The target was a DUF982 domain-containing protein from the Rhizobium/Agrobacterium group.

Target sequence: MLSVRWDKPVLVGDNLIFGPLEAHKFMMSGWPNIKDREFAVAESTILAALDGRKTPDEAREKFEAALKSAQLN

Starting antibody Fv, numbered sequentially along each chain: VH: EVQLVQSGAEVKKPGSSVKVSCKASGGYFISYPISWVRQAPGQGLEWMGAIFPIFDMTNYAQKFQGRVTITADESTSTAYMELSSLRSEDTAVYYCARADYPSHTLAYWGQGTLVTVSS VL: NFMLTQPHSVSESPGKTVTISCTRSSGNIENDFVQWYQQRPGSAPTTVIYEDDKRASGVPDRFSGSIDSSSNSASLTISGLKTEDEADYYCQSFDFNSYAVVFGGGTKLTVL

Structure prediction before any mutation:
Amino acid sequence: MLSVRWDKPVLVGDNLIFGPLEAHKFMMSGWPNIKDREFAVAESTILAALDGRKTPDEAREKFEAALKSAQLN
Amino acid sequence: EVQLVQSGAEVKKPGSSVKVSCKASGGYFISYPISWVRQAPGQGLEWMGAIFPIFDMTNYAQKFQGRVTITADESTSTAYMELSSLRSEDTAVYYCARADYPSHTLAYWGQGTLVTVSS
Amino acid sequence: NFMLTQPHSVSESPGKTVTISCTRSSGNIENDFVQWYQQRPGSAPTTVIYEDDKRASGVPDRFSGSIDSSSNSASLTISGLKTEDEADYYCQSFDFNSYAVVFGGGTKLTVL
Repeated sequence: MLSVRWDKPVLVGDNLIFGPLEAHKFMMSGWPNIKDREFAVAESTILAALDGRKTPDEAREKFEAALKSAQLN
Repeated sequence: EVQLVQSGAEVKKPGSSVKVSCKASGGYFISYPISWVRQAPGQGLEWMGAIFPIFDMTNYAQKFQGRVTITADESTSTAYMELSSLRSEDTAVYYCARADYPSHTLAYWGQGTLVTVSS
Repeated sequence: NFMLTQPHSVSESPGKTVTISCTRSSGNIENDFVQWYQQRPGSAPTTVIYEDDKRASGVPDRFSGSIDSSSNSASLTISGLKTEDEADYYCQSFDFNSYAVVFGGGTKLTVL
């Protein structure tokens, strides 16, 4: 699968995240220990975007919601 | 539409290993994790581990770490669970189940495989 | 890392209402979705409730799920009890810290 990118990068701390695969890597290795229902929804939507079942921008929206819920924005 | 069909019952001696298969049909094998859950006679459900094919990841319950190996063959849409160094307390029905996102609900279950460990 | 605790058994008469609790030992119940499964003897579990309060396809509306943040628990409520509801019931959540499925210990429901 080619690297899929969303239209607007997401800033987390000093890092820009450009797509679902980078977001997933951050969620697995860089995320604080607080993982809530918004995290679970972001995981699901990122998976769907990687599978082509949802758009990258739909995944970005849910990833941003998870960041907001975890106070990482 | 999604079906999980497991291999048949097995009788094993202590110290040996067992490998149970779980063939999935209905498509999307690599998109969803497959969990293995066992249930000893008269006991509750006990999660053993799962394989997450799309993330190329396997995770095991601490109790089974070092004894359980979970693998998948994408070409045959089949997951496997191997439990080694069997003891009598490993006598149980072993289930495979496919999880749905986002909740990790175990939405589809295999029929179960009875593994009996006796001398 | 967290555990889910259920009563070992509950019983109630046909037509009445029963509630089965599922109490989380650490962390907030609101952080992770809760599922409920029904299991009859000799059969694999089947989903009754997923994502806290959503009924699985084919499940009657007399089954409902809820979350109580003050007691850090989830509940499965079955109203209008029928003898066919007699089964074992398990709650389940997912621990994103250990990336593991967590089951409650199970509750035997008897309909007398």

All structures and binding outcomes here were predicted by a computer model, not measured.

Round 1 changed light-chain Phe96 to Leu, which left predicted binding about the same. Like the ring, leucine lay against target Lys35, Phe39 and Ala40. It also reached target Asp36 but lost a backbone hydrogen bond to Lys35, and nearby contacts shifted in both directions. A sizeable aliphatic side chain could apparently stand in for the aromatic one. The parent sequence kept Phe96.

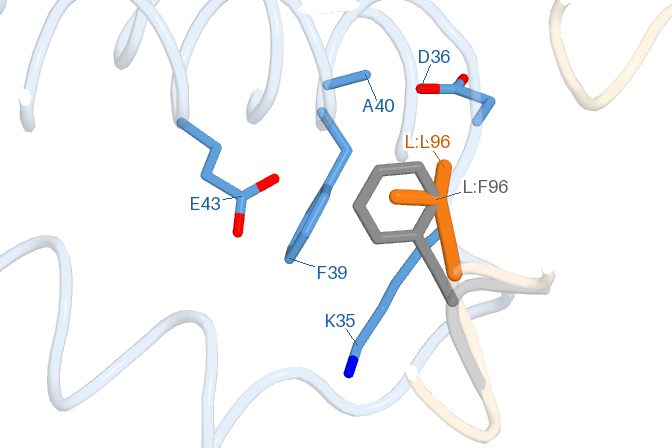
Light-chain Phe96 to Leu, with the old side chain in gray, the new in orange, and target Lys35, Asp36, Phe39, Ala40 and Glu43 in blue. In every panel, a dashed line is a polar contact in that particular model; only those that persist from model to model count as bonds in the text.

In round 2, heavy-chain Ser31 to Arg was predicted to improve binding. Serine had hydrogen-bonded to target Asp51, whereas arginine rested against that residue and formed a salt bridge with it. Pairing a positive charge with the carboxylate probably accounted for the gain, and Arg31 entered the parent sequence.

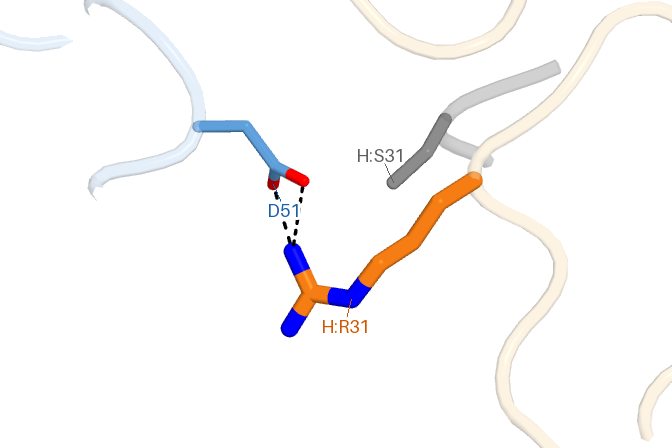
Heavy-chain Ser31 to Arg beside target Asp51.

Round 3 combined heavy-chain Arg31 to Ser, heavy-chain Tyr101 to Leu and light-chain Asp32 to Leu. Predicted binding improved greatly, and all three were carried forward. The restored serine hydrogen-bonded to both Asp51 and Arg53 of the target, and heavy-chain Tyr28 and Tyr32 also engaged Arg53. Leu101 touched only target Ser44, where tyrosine had also covered Glu43 and Leu47. Light-chain Leu32 kept the backbone hydrogen bond to target Arg37. Less bulk at 101 may have let CDR-H1 settle closer, but no substitution was isolated, so this did not show that serine beat arginine.

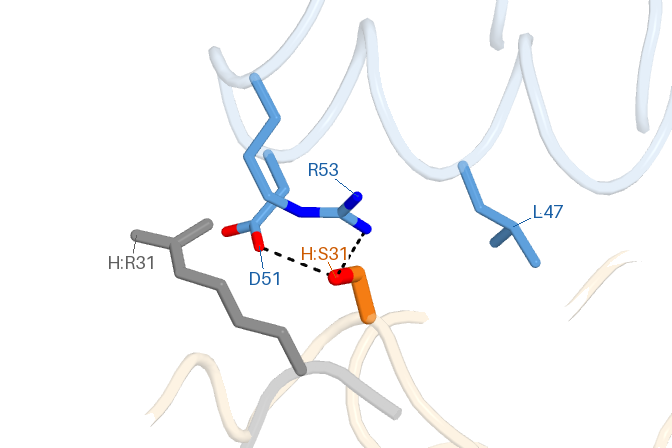
Heavy-chain Arg31 to Ser near target Leu47, Asp51 and Arg53, with the old binder laid onto the new pose.

Light-chain Asn97 to Gln, in round 4, was predicted to impair binding and was dropped. Asparagine had hydrogen-bonded to target Lys35 and to the backbone of target Asn33, while glutamine only grazed Lys35. Both carry an amide, so the extra methylene likely pushed that group out of position.

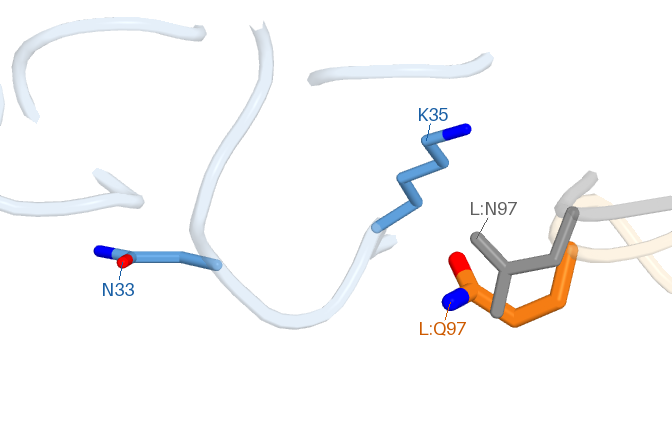
Light-chain Asn97 to Gln with target Asn33 and Lys35.

Round 5 paired light-chain Phe96 to Tyr with light-chain Asn97 to Asp, and the model predicted impaired binding. Tyrosine kept most of the ring's packing and added a backbone hydrogen bond to target Lys35, but lost the parent's contact with target Glu43. Aspartate exchanged asparagine's hydrogen bonds for a salt bridge to Lys35. Its inability to donate to a backbone carbonyl may have mattered, although either substitution could have been responsible. Neither was kept.

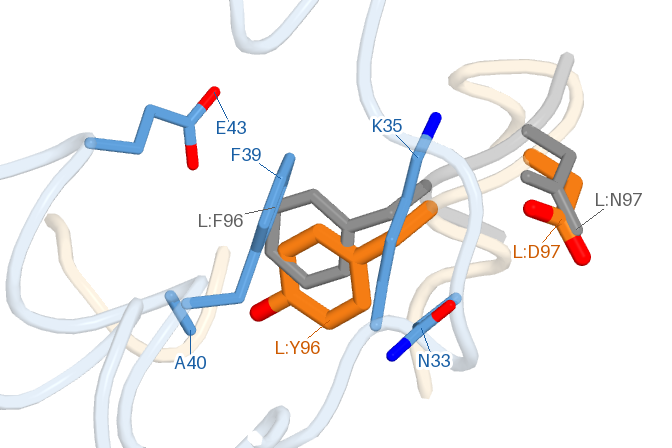
Light-chain Phe96 to Tyr and Asn97 to Asp among target Asn33, Lys35, Phe39, Ala40 and Glu43.

Heavy-chain Ile30 to Ser and Phe55 to Leu, tried together in round 6, were predicted to improve binding. Position 30 only brushed target Asp51 before and after. Leu55 retained target His24 and Leu47 while giving up Leu21 and Leu50. Meanwhile, heavy-chain Ile54 gained target Asp51 and heavy-chain Met57 gained target His24, suggesting that CDR-H2 had found a better overall fit. The credit could not be divided, and both substitutions joined the parent sequence.

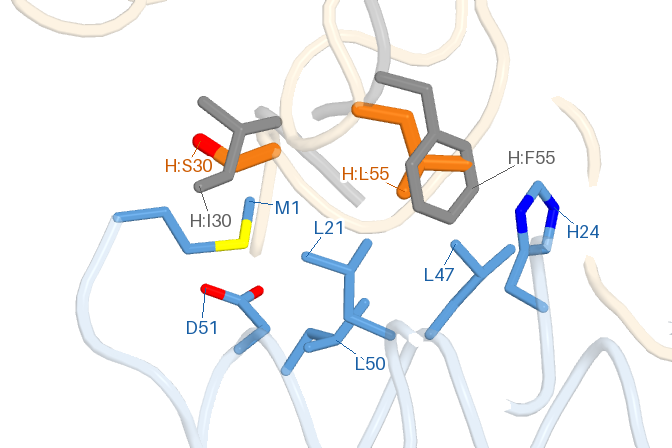
Heavy-chain Phe55 to Leu and Ile30 to Ser with target Leu21, His24, Leu47, Leu50 and Asp51.

Round 7 took heavy-chain Ile54 to Asn, which severely impaired predicted binding. Isoleucine had been seated against target Leu50 and Asp51, but asparagine hardly reached that helix. A polar amide was presumably a poor replacement for hydrocarbon next to a leucine, and Ile54 stayed.

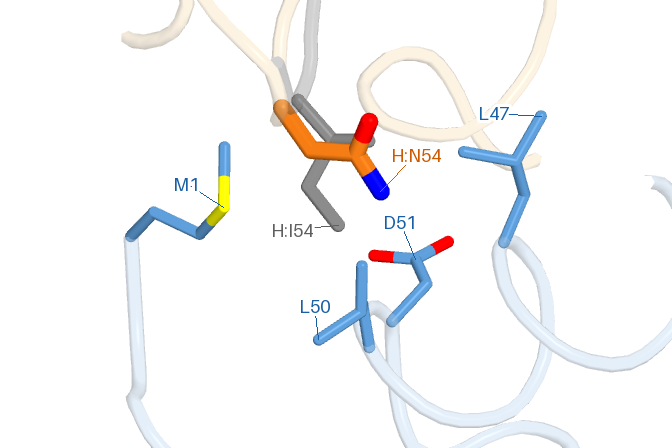
Heavy-chain Ile54 to Asn beside target Leu47, Leu50 and Asp51.

For round 8, heavy-chain Ser31 to His came with light-chain Asn97 to Tyr and Tyr99 to Asn. The set was predicted to impair binding greatly and was discarded. All three original residues had made hydrogen bonds: Ser31 to target Asp51 and Arg53, Asn97 to target Asn33 and Lys35, and Tyr99 to target Glu43. The variant could not be placed reliably, so there were no new contacts to explain the loss.

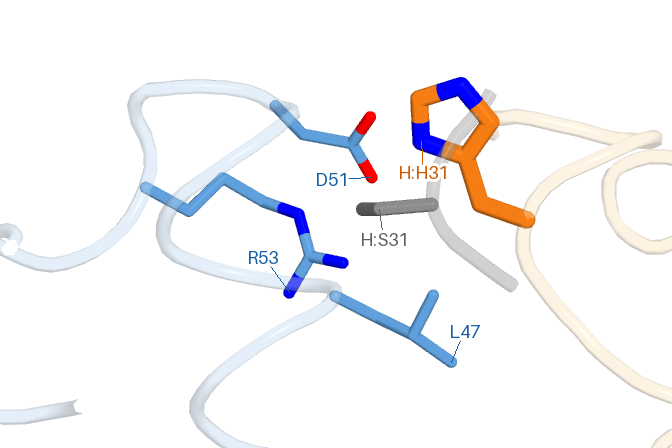
Heavy-chain Ser31 to His with target Leu47, Asp51 and Arg53.

With heavy-chain Pro102 to Tyr in round 9, the prediction was impaired binding. Proline had nestled against target Ala40, Val41 and Ser44, whereas tyrosine lay farther along the helix, at Ser44 and Ala48. Heavy-chain Tyr28 and Ser31 also lost packing, as though the larger ring had nudged CDR-H1 away. Proline was retained.

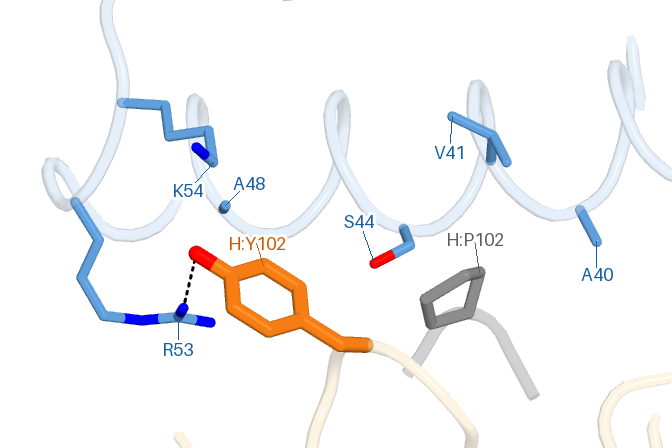
Heavy-chain Pro102 to Tyr near target Ala40, Val41, Ser44 and Ala48.

Round 10 tested heavy-chain Pro102 to Ile with light-chain Glu30 to Gln, a pair predicted to impair binding. Isoleucine touched only target Ser44, and the same CDR-H1 packing disappeared. Gln30 preserved the backbone hydrogen bond to target Arg37, making loss of the compact proline the likelier, though unproven, cause. The parent sequence was unchanged.

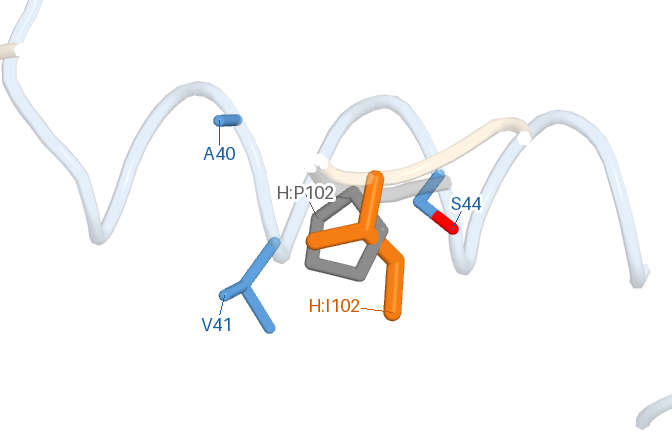
Heavy-chain Pro102 to Ile with target Ala40, Val41 and Ser44.

Heavy-chain Ile54 to Leu, light-chain Asn31 to Tyr and light-chain Phe33 to Leu made up round 11, and together they impaired predicted binding. Leu54 traded target Leu50 for Leu47, Tyr31 added target Ile34 to its Asp36 contact, and Leu33 held target Arg37 but lost Ala40. Heavy-chain Ser31 also lost its packing and its hydrogen bond to target Arg53. No single cause stood out, and none of the three was kept.

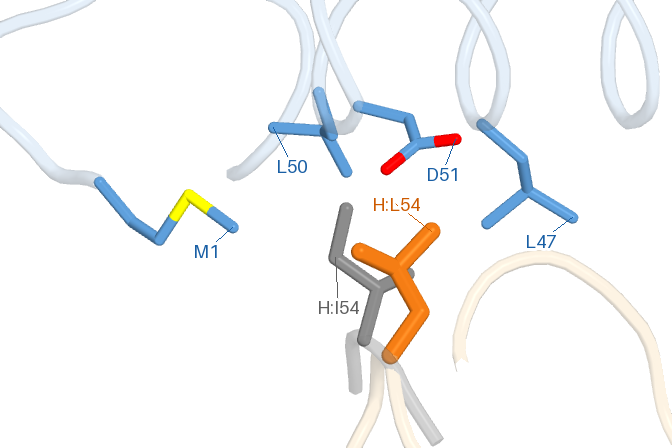
Heavy-chain Ile54 to Leu beside target Leu47, Leu50 and Asp51.

In round 12, light-chain Asn31 to Trp made no appreciable difference to predicted binding. Tryptophan leaned on target Ile34 in place of Asp36, apparently an even exchange at a position with room for bulk. The parent sequence kept asparagine.

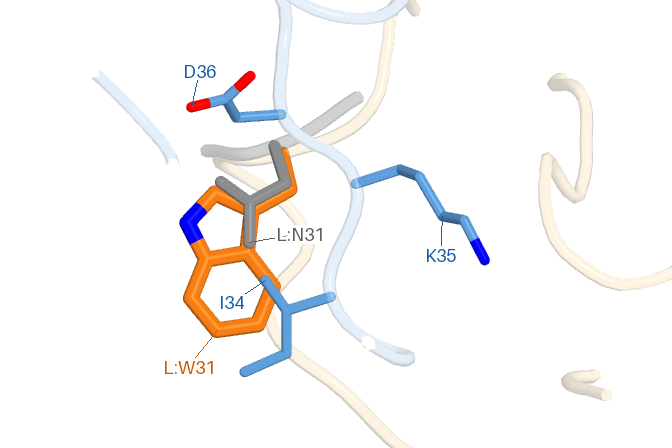
Light-chain Asn31 to Trp near target Ile34, Lys35 and Asp36.

Round 13 joined heavy-chain Met57 to Asp with light-chain Phe33 to Tyr, and was predicted to impair binding. The shorter aspartate scarcely met target His24, which methionine had lain against. Tyr33 kept target Arg37 but lost Ala40, and light-chain Asn97 lost its hydrogen bond to target Lys35. Reduced packing at either site could have contributed, and both substitutions were set aside.

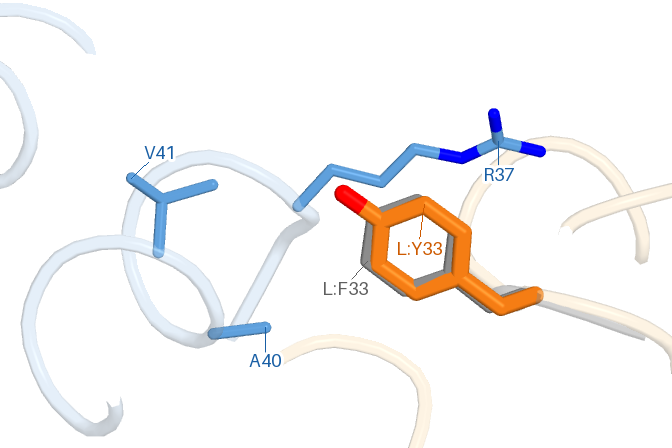
Light-chain Phe33 to Tyr with target Arg37, Ala40 and Val41.

Round 14 brought together heavy-chain Ser31 to Trp, heavy-chain Pro102 to Tyr and light-chain Tyr99 to Lys. Predicted binding was badly impaired, and the parent sequence stood. Tyr102 had already been unfavorable alone, and the other substitutions removed hydroxyl-bearing partners of target Asp51, Arg53 and Glu43. With no trustworthy structure for the variant, the cause remained uncertain.

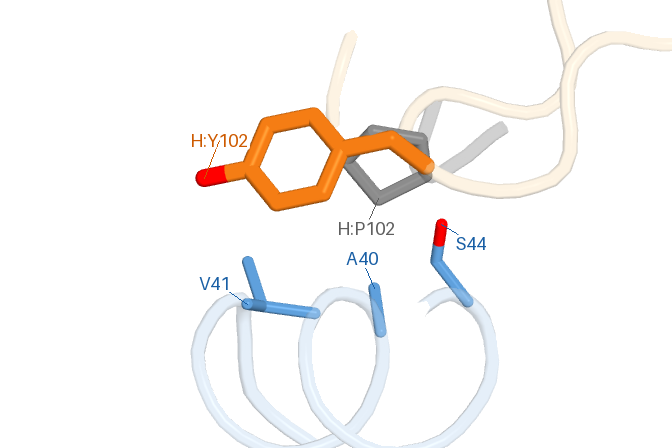
Heavy-chain Pro102 to Tyr near target Ala40, Val41 and Ser44, with the variant laid onto the earlier design's pose.

Light-chain Phe96 to Ala and Tyr99 to Trp, in round 15, were predicted to impair binding sharply and were not adopted. Alanine still touched target Lys35 but no longer reached Phe39 or Ala40. Tryptophan preserved tyrosine's contacts with target Met28 and Glu43, including the hydrogen bond, and added Phe39. Since leucine had been tolerated at 96, lost hydrophobic bulk there seemed the likelier explanation, though tryptophan was never tested alone.

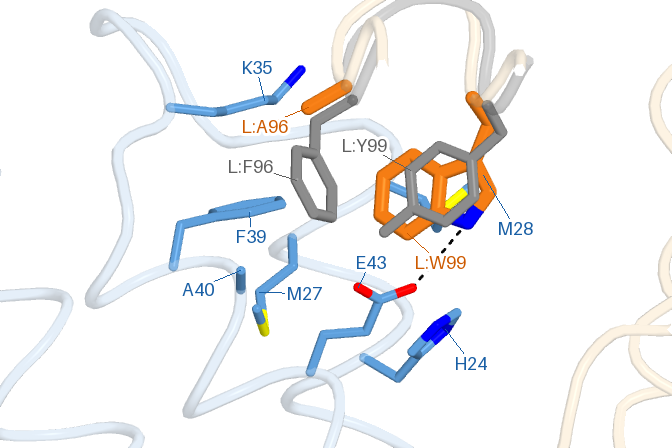
Light-chain Phe96 to Ala and Tyr99 to Trp among target Met28, Lys35, Phe39, Ala40 and Glu43.

The best design overall came from round 6 and was predicted to bind far better than the start. It differed by heavy-chain Ile30 to Ser, Phe55 to Leu and Tyr101 to Leu, plus light-chain Asp32 to Leu.

Its sequence: VH: EVQLVQSGAEVKKPGSSVKVSCKASGGYFSSYPISWVRQAPGQGLEWMGAIFPILDMTNYAQKFQGRVTITADESTSTAYMELSSLRSEDTAVYYCARADLPSHTLAYWGQGTLVTVSS VL: NFMLTQPHSVSESPGKTVTISCTRSSGNIENLFVQWYQQRPGSAPTTVIYEDDKRASGVPDRFSGSIDSSSNSASLTISGLKTEDEADYYCQSFDFNSYAVVFGGGTKLTVL

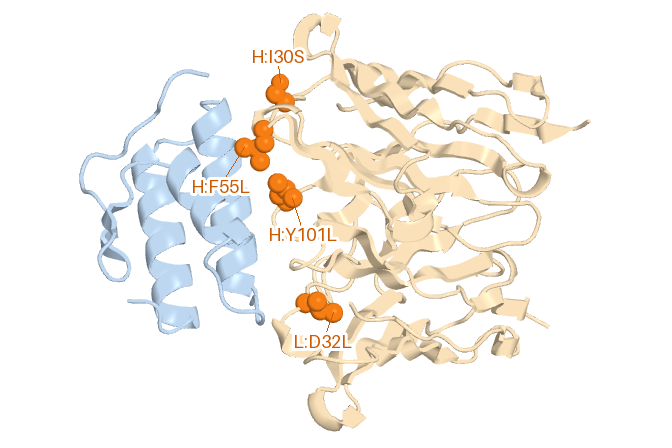
The whole final complex, with the target in pale blue, the binder in pale orange and the side chains that differ from the start as orange spheres.

On the heavy chain, the predictions favored compact nonpolar side chains against the target's helices: Pro102 at Ala40, Val41 and Ser44, Ile54 at Leu50 and, less certainly, Leu55 and Met57 at His24. Heavy-chain position 31 suited a polar partner for target Asp51. Arginine won the only direct comparison, but the best design used serine, which also reached target Arg53.

On the light chain, they favored a large hydrophobe at 96 over target Phe39 and Ala40, and asparagine's short amide at 97 for target Asn33 and Lys35. The best design also kept Tyr99 as a hydrogen-bonding ring at target Glu43, and surrounded target Arg37 with light-chain Phe33, Asp52 and the CDR-L1 backbone.

The clearest things to avoid were asparagine at heavy-chain 54, bulk at heavy-chain 102 and a longer amide at light-chain 97. Combinations that cut light-chain 96 down to alanine, or put a ring at heavy-chain 31 while removing the one at light-chain 99, were also strongly disfavored.